The target is a low molecular weight protein-tyrosine-phosphatase from Tessaracoccus.

Target sequence: MTRLIFVCWGNICRSPIAERVARRMADERGLDLEIESFGISSEEAGNGIDRRAVRVLTEAGYDAANHRARRITAEDLDDALVVAVEPFHVERLEKLLPTANVHLLNDFNPDKPKGESLIDPWYGDQDGFYDTLADVEAAMPAILDAAVSPG

Starting minibinder sequence: QGPPFDPSMTAEEVVASFRRWTEQRMAEAQRSGSPGELREAKRDLKRNYRAVGQAVMLRDDAEEIDDALVAIAQEALAQ

Co-folded model of the target and the binder:
């Protein structure tokens, strides 16, 4: 079973949105993937998805239940396709495990230039969470294609 | 709101600086007797935690620092 993991700062906004979108789209395509998400930091360890992210997920019909934020370890990176949300997160993850297969989420988005961060919506209002969901949805088909490709 | 910590600081120095700031900010909010000021102080604490965490995340000792900062922040946020 191929592992696909998403990583953001606190594991309550961006990476849970990506995880839940990926789970539904993979299920719709009949893909056999193990899908998880983690944070760079332990800031929100044990907490559920941010209420503003829950709102946009549930309005769009995604599952938002039973999330517990957690910090990523080197062990979590092994033998997985890893998708992080900011270039500095990619650098951190490559430092944590130099052999890790880490990519930037927006590099999979056909509507975005290479190297662009998925903007952290935590600092803004509810509207930013709709933008986050849209960007994740736009990137997800290519992410799933990469996850099931041989090699 | 404090600036990012100096890159030359040891892990111990980063943690000590964050603890001092946190204790001072929370004490100010408690002295005010204002629930609104306490909420603002907790928001300030989360912002400062993120600023420090991002400033140190490429360091070899980033996880050690994160563990210590989280413990300080969680204690302060829990009332």

Every structure and every change in binding described here is a computed prediction, not a measurement.

Q: What happens when the binder takes Lys46 to Met in helix 2 together with Asp66 to Tyr in helix 3?

A: Predicted binding is greatly reduced, and the starting design remains the parent sequence. Lys46 forms a salt bridge with target Glu44 and rests on Trp122, while Asp66 pairs with target Arg71 and hydrogen-bonds to Ser42. The mutant cannot be placed reliably on the target. Losing these charges is a plausible cause, but neither replacement can be blamed alone.

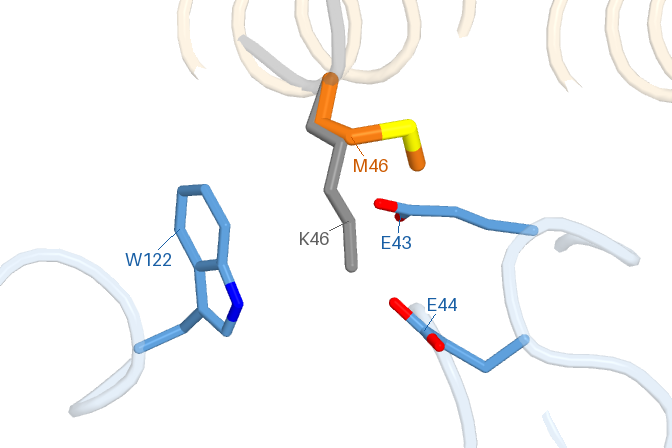
Lys46 to Met, laid onto the parent's pose, with the old side chain gray, the new one orange, and target Glu43, Glu44 and Trp122 blue. Here and below, any dashes link polar atoms that lie close in one sampled model; the text counts only contacts that most of the models share.

Q: What about Met57 to Ala, in the binder's helix 2?

A: This reduces predicted binding, so Met57 stays. Methionine lies against target Trp9, Phe88 and His89, whereas alanine keeps only Phe88 and the backbone hydrogen bond to Arg92. This aromatic patch seems to favor a longer nonpolar side chain.

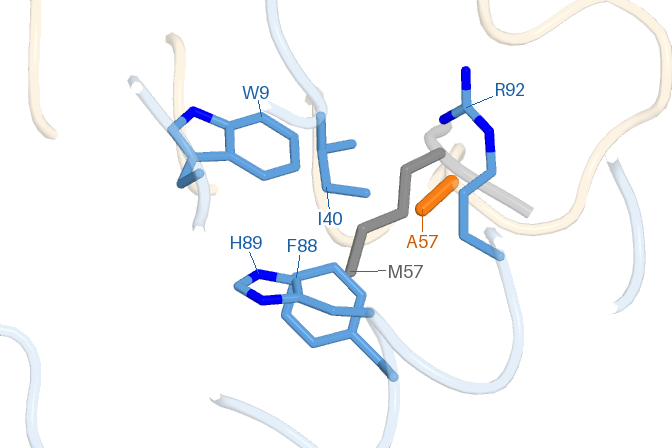
Met57 to Ala, beside target Trp9, Ile40, Phe88, His89 and Arg92.

Q: How does the binder respond to Val70 to Thr in helix 3?

A: Predicted binding is improved, and this mutant becomes the parent sequence. Threonine is about the size of valine and still sits against target Ser42, but now also hydrogen-bonds to it. Giving that serine a polar partner probably explains the gain.

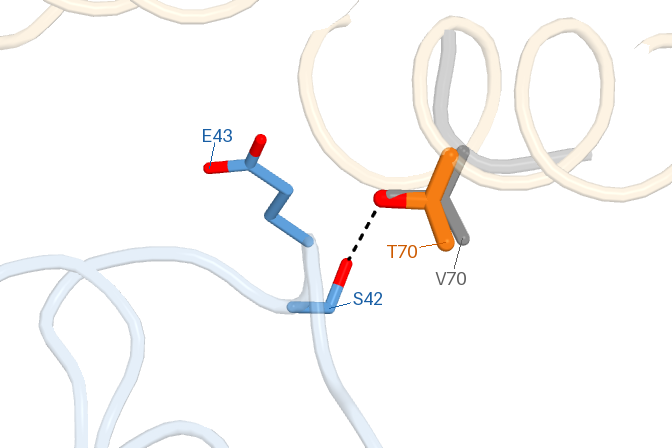
Val70 to Thr, beside target Ser42 and Glu43.

Q: Suppose Leu58 to Met, in the binder's loop after helix 2, comes with Asp67 to Glu in helix 3?

A: Predicted binding is sharply reduced, and neither is kept. Methionine retains leucine's contacts with target Glu91 and Arg92 and adds Lys95, while glutamate preserves the salt bridge to target Arg71. These contacts do not account for the loss.

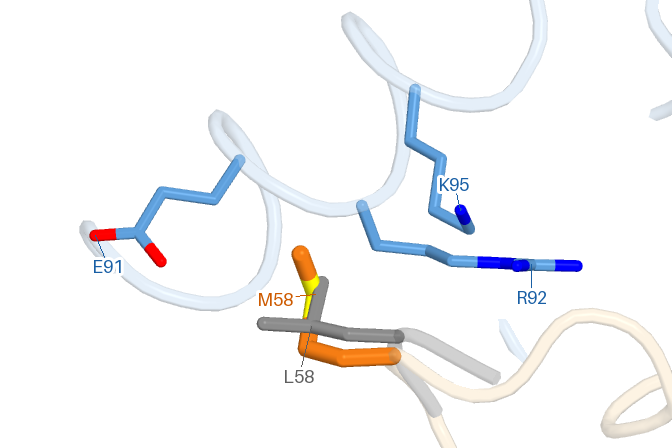
Leu58 to Met, beside target Glu91, Arg92 and Lys95.

Q: What follows from the binder's Gln54 to Ala in helix 2, combined with Leu58 to Glu?

A: The pair greatly reduces predicted binding and is dropped. Glutamine leans on target Trp9, which alanine hardly reaches. Glu58 gains a backbone hydrogen bond to target Lys95 but gives up leucine's packing against Glu91 and Arg92. Lost packing at either position could matter, as could an acid near target Glu91.

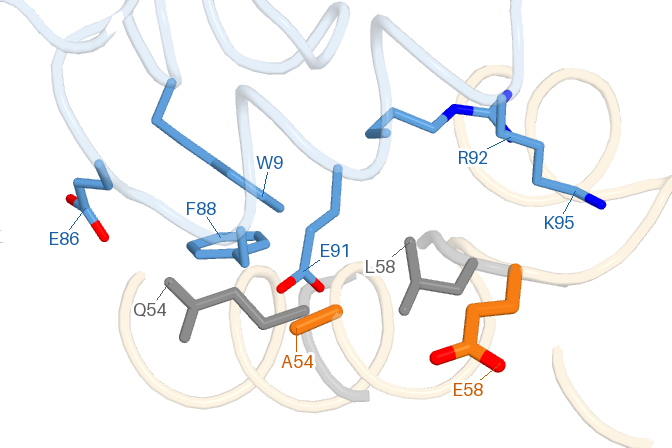
Gln54 to Ala and Leu58 to Glu, with target Trp9, Glu91, Arg92 and Lys95.

Q: What does the binder's Asp67 to Glu do on its own?

A: Predicted binding is reduced, so Asp67 stays. Either acid pairs with target Arg71, but the mutant loses the salt bridge from binder Lys46 to target Glu43 and the hydrogen bond from binder Thr70 to target Ser42. The longer side chain may shift the fit. The drop was larger alongside Leu58 to Met, suggesting that replacement carried its own cost.

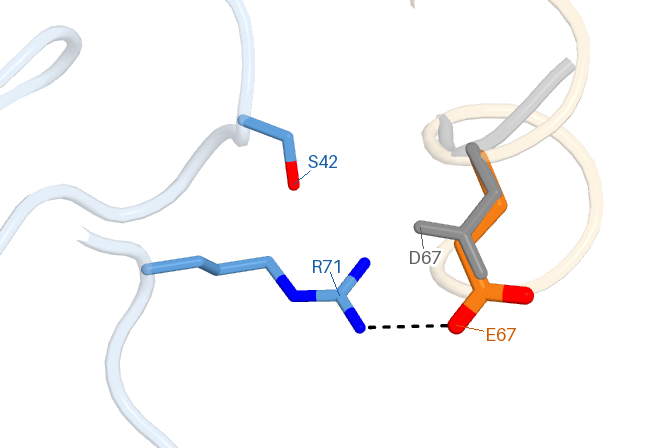
Asp67 to Glu, beside target Ser42 and Arg71.

Q: With Thr70 now in the binder, how does Met57 to Ala fare?

A: Again predicted binding is reduced, and methionine stays. Alanine no longer packs against target Trp9 or Arg92, although the backbone hydrogen bond survives. Binder Gln54 picks up target Phe88, apparently too little to compensate.

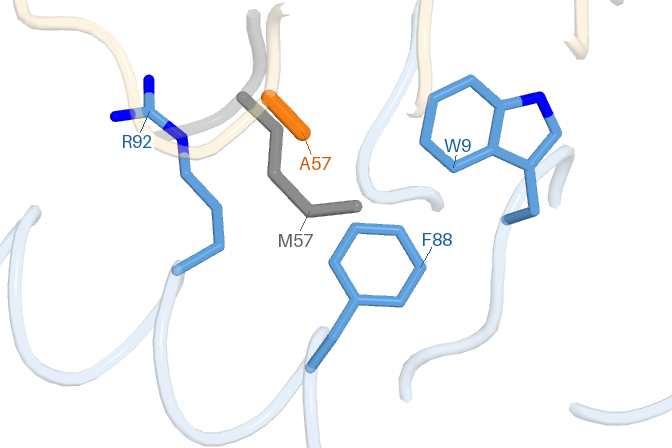
Met57 to Ala, beside target Trp9, Phe88 and Arg92.

Q: What comes of Arg47 to Gln, in the binder's helix 2?

A: Predicted binding is essentially unchanged, and the parent sequence stands. Arginine only grazes target Tyr123, while glutamine settles against it. Neither the closer contact nor the lost charge appears to count for much.

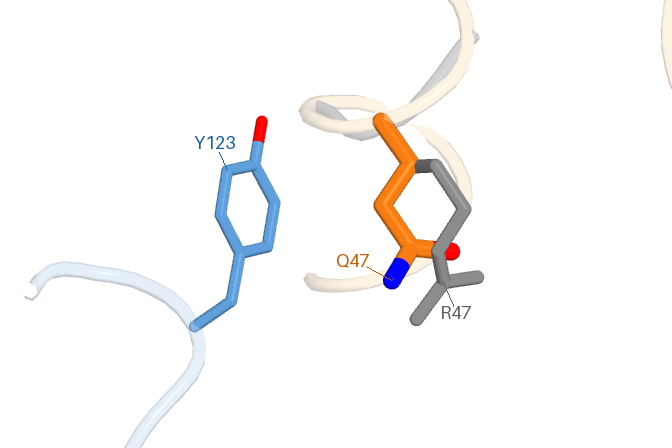
Arg47 to Gln, beside target Tyr123.

Q: And Ala62 to Thr, in the binder's helix 3?

A: It leaves predicted binding about the same and is not kept. Both small side chains merely brush target Arg92, so the new hydroxyl seems to find no partner. An added contact between binder Leu58 and target Lys95 brings no evident benefit.

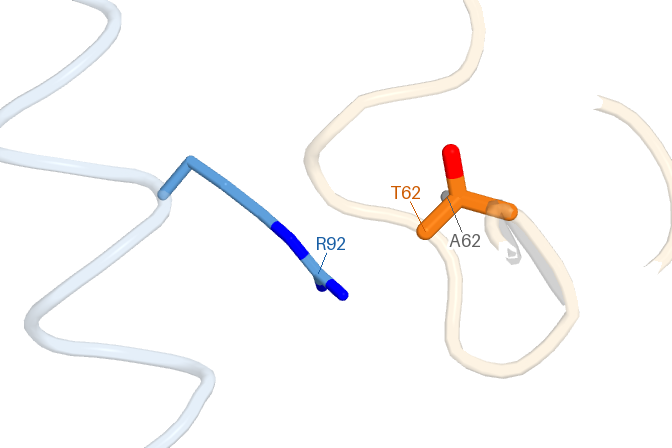
Ala62 to Thr, beside target Arg92.

Q: What if the binder's helix 2 carries both Tyr49 to Leu and Met57 to Leu?

A: Predicted binding is roughly unchanged, and the parent sequence is retained. Tyr49 touches target Trp9, Ser41 and Glu43 and hydrogen-bonds to the Glu43 backbone; Leu49 only rests against Glu43. Leu57 keeps methionine's contacts and adds target Ile40. The replacements could each be neutral, or they could cancel.

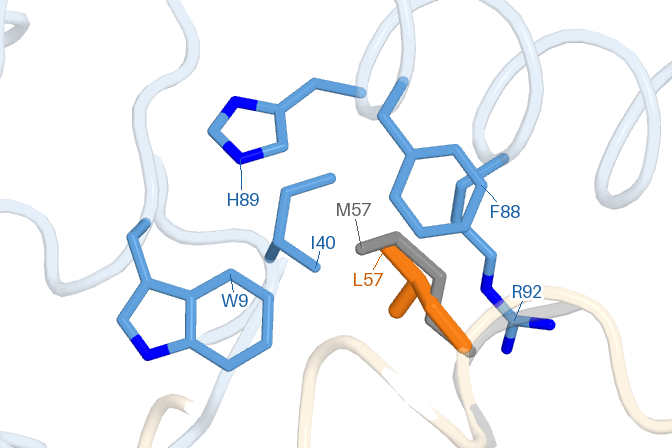
Met57 to Leu, beside target Trp9, Ile40, Phe88, His89 and Arg92.

Q: What is the effect of the binder's Tyr49 to His?

A: The replacement improves predicted binding and enters the parent sequence. Of tyrosine's contacts, histidine keeps only the packing against target Glu43, and binder Lys46 loses its salt bridges. However, binder Arg47 now lies on target Trp122 and hydrogen-bonds to the Tyr123 backbone, while binder Arg50 packs against target Glu43. A smaller residue at 49 may let helix 2 settle more favorably.

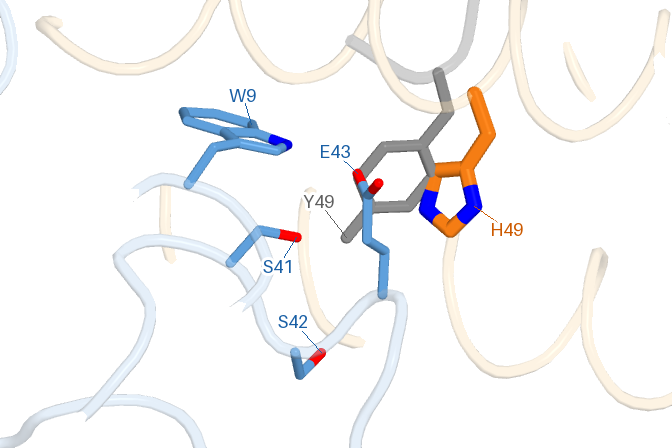
Tyr49 to His, beside target Trp9, Ser41, Ser42 and Glu43.

Q: How does Met57 to Leu behave alone in this binder?

A: Predicted binding is reduced, so Met57 remains. Leucine trades target His89 for packing against Ile40 and Arg92. Binder Lys46 regains its bridge to target Glu44, but the contacts just acquired by binder Arg47 and Arg50 disappear. Branched leucine may seat the helix less well than flexible methionine.

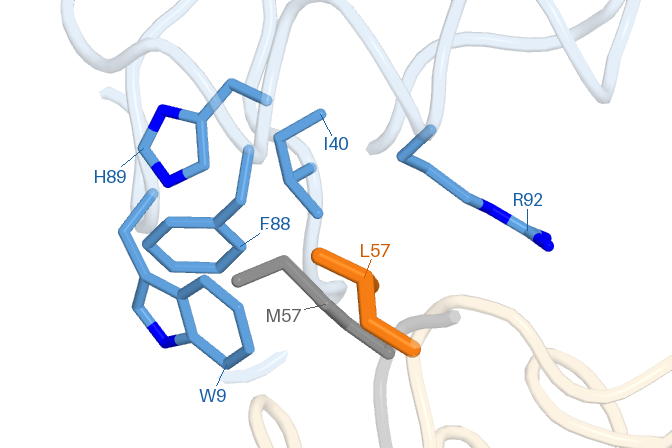
Met57 to Leu, with target Trp9, Ile40, Phe88, His89 and Arg92.

Q: What happens when the binder combines Arg50 to Val in helix 2 with Asp66 to Tyr?

A: Predicted binding is severely reduced, and both are discarded. Arg50 forms salt bridges with target Glu43 and Asp120 amid Trp9, Trp122 and Tyr123, and Asp66 bonds to target Ser41, Ser42 and Arg71. The mutant has no dependable modelled placement. Both mutants carrying Tyr66 share this result, which casts suspicion on it without isolating it.

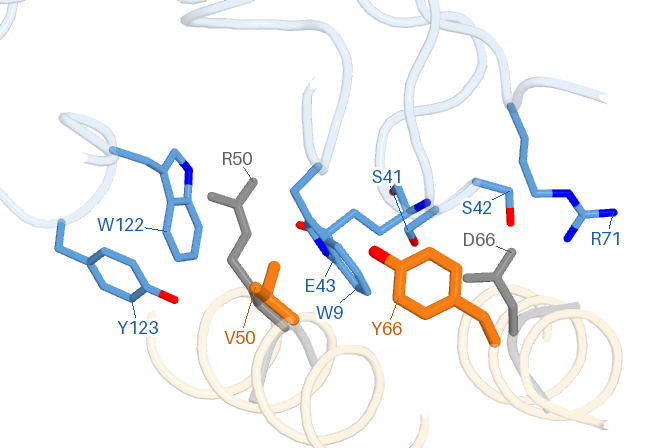
Arg50 to Val and Asp66 to Tyr, laid onto the parent's pose, with target Trp9, Ser41, Ser42, Glu43, Arg71, Trp122 and Tyr123.

Q: What about the binder's His49 to Leu together with Ala62 to Phe?

A: Predicted binding is improved, and both pass into the parent sequence. Leucine, like histidine, rests against target Glu43. Where alanine scarcely reaches target Arg92, phenylalanine packs against Trp9, Ile40, Ser41 and Arg92, and binder Met57 and Arg59 gain contacts with that arginine too. The ring plausibly fills a vacant, partly nonpolar space, though its contribution cannot be separated from that of Leu49.

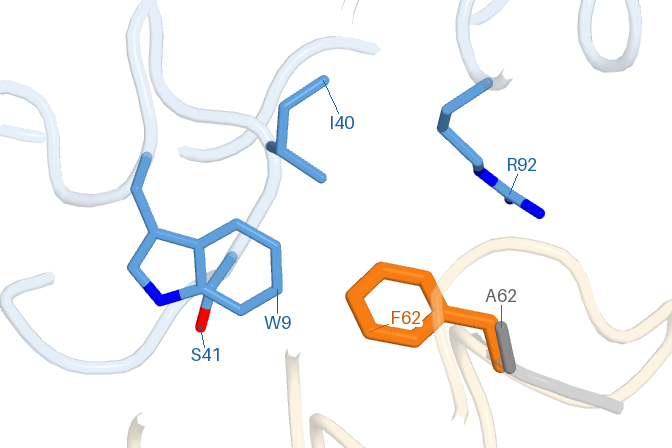
Ala62 to Phe, beside target Trp9, Ile40, Ser41 and Arg92.

Q: How does the binder respond to Phe62 to Tyr?

A: There is little change in predicted binding, and Phe62 stays. Tyrosine still meets target Trp9, Ile40 and Arg92, exchanging the Ser41 contact for a hydrogen bond to the Ile40 backbone. The shared ring seems to matter more than the hydroxyl.

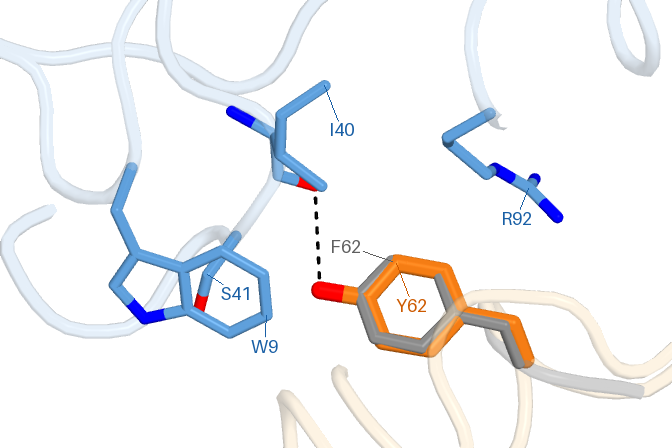
Phe62 to Tyr, beside target Trp9, Ile40, Ser41 and Arg92.

Q: What follows from the binder's Arg47 to Met?

A: Predicted binding holds about steady, and Arg47 is retained. Methionine loses the hydrogen bond to the backbone of target Tyr123 but lies against both Trp122 and Tyr123. Nonpolar packing apparently serves about as well here.

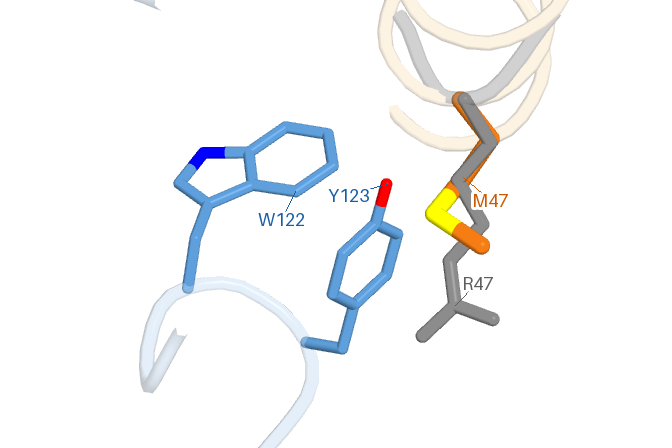
Arg47 to Met, beside target Trp122 and Tyr123.

Q: What does the binder's Gln54 to Lys do?

A: Predicted binding is effectively unchanged, so Gln54 stays. Lysine maintains the contact with target Trp9 and adds a hydrogen bond to Tyr123. That bond may only repay the cost of drawing a charged group away from water.

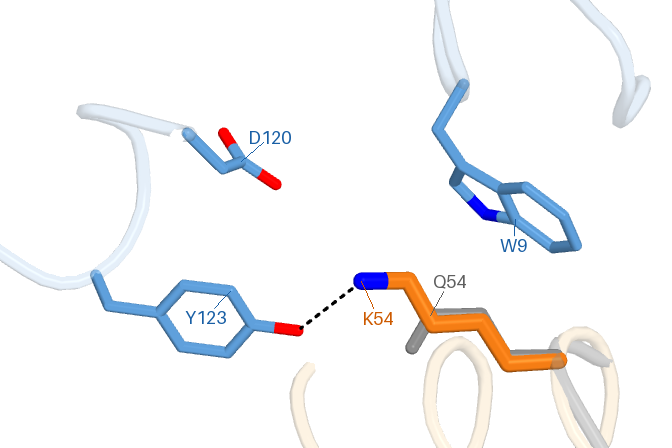
Gln54 to Lys, beside target Trp9, Asp120 and Tyr123.

The best design overall differs from the start by Tyr49 to Leu, Ala62 to Phe and Val70 to Thr. Its predicted binding is greatly improved, and its interface is modelled with confidence.

Final sequence: QGPPFDPSMTAEEVVASFRRWTEQRMAEAQRSGSPGELREAKRDLKRNLRAVGQAVMLRDDFEEIDDALTAIAQEALAQ

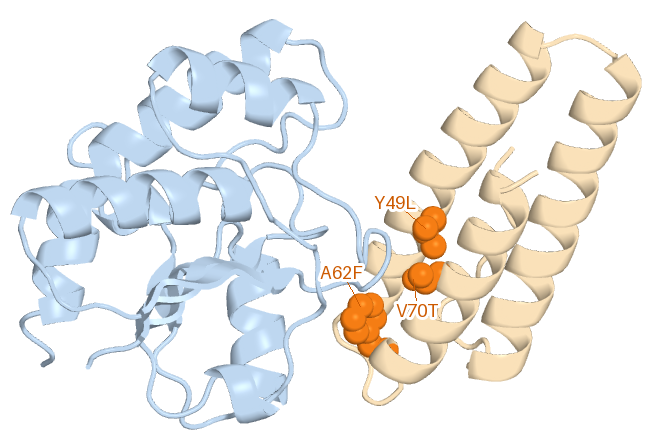
The final complex, with the target pale blue, the binder pale orange, and the changed binder side chains Leu49, Phe62 and Thr70 as orange spheres.

The predictions favor a binder that covers the surface around target Trp9 with nonpolar side chains: methionine at 57, reaching target Phe88 and His89, and an aromatic ring at 62, reaching target Ile40. Leucine suits 58, against target Glu91 and Arg92. Position 49 appears to prefer something smaller than tyrosine, while 47 and 54 tolerate some variation.

Around this patch, the favored designs match polar groups. Binder Arg50 pairs with target Glu43 and Asp120, binder Asp66 and Asp67 with target Arg71, and binder Thr70 with target Ser42. Binder Asp60 and Glu63 bridge to target Lys95 and Arg92 respectively, though neither is varied here.

The predictions argue against alanine or leucine at binder position 57 and a longer acid at 67. On the weaker evidence of paired replacements, they also discourage changing the binder's Leu58, putting tyrosine at 66, or removing the charge at 46 or 50.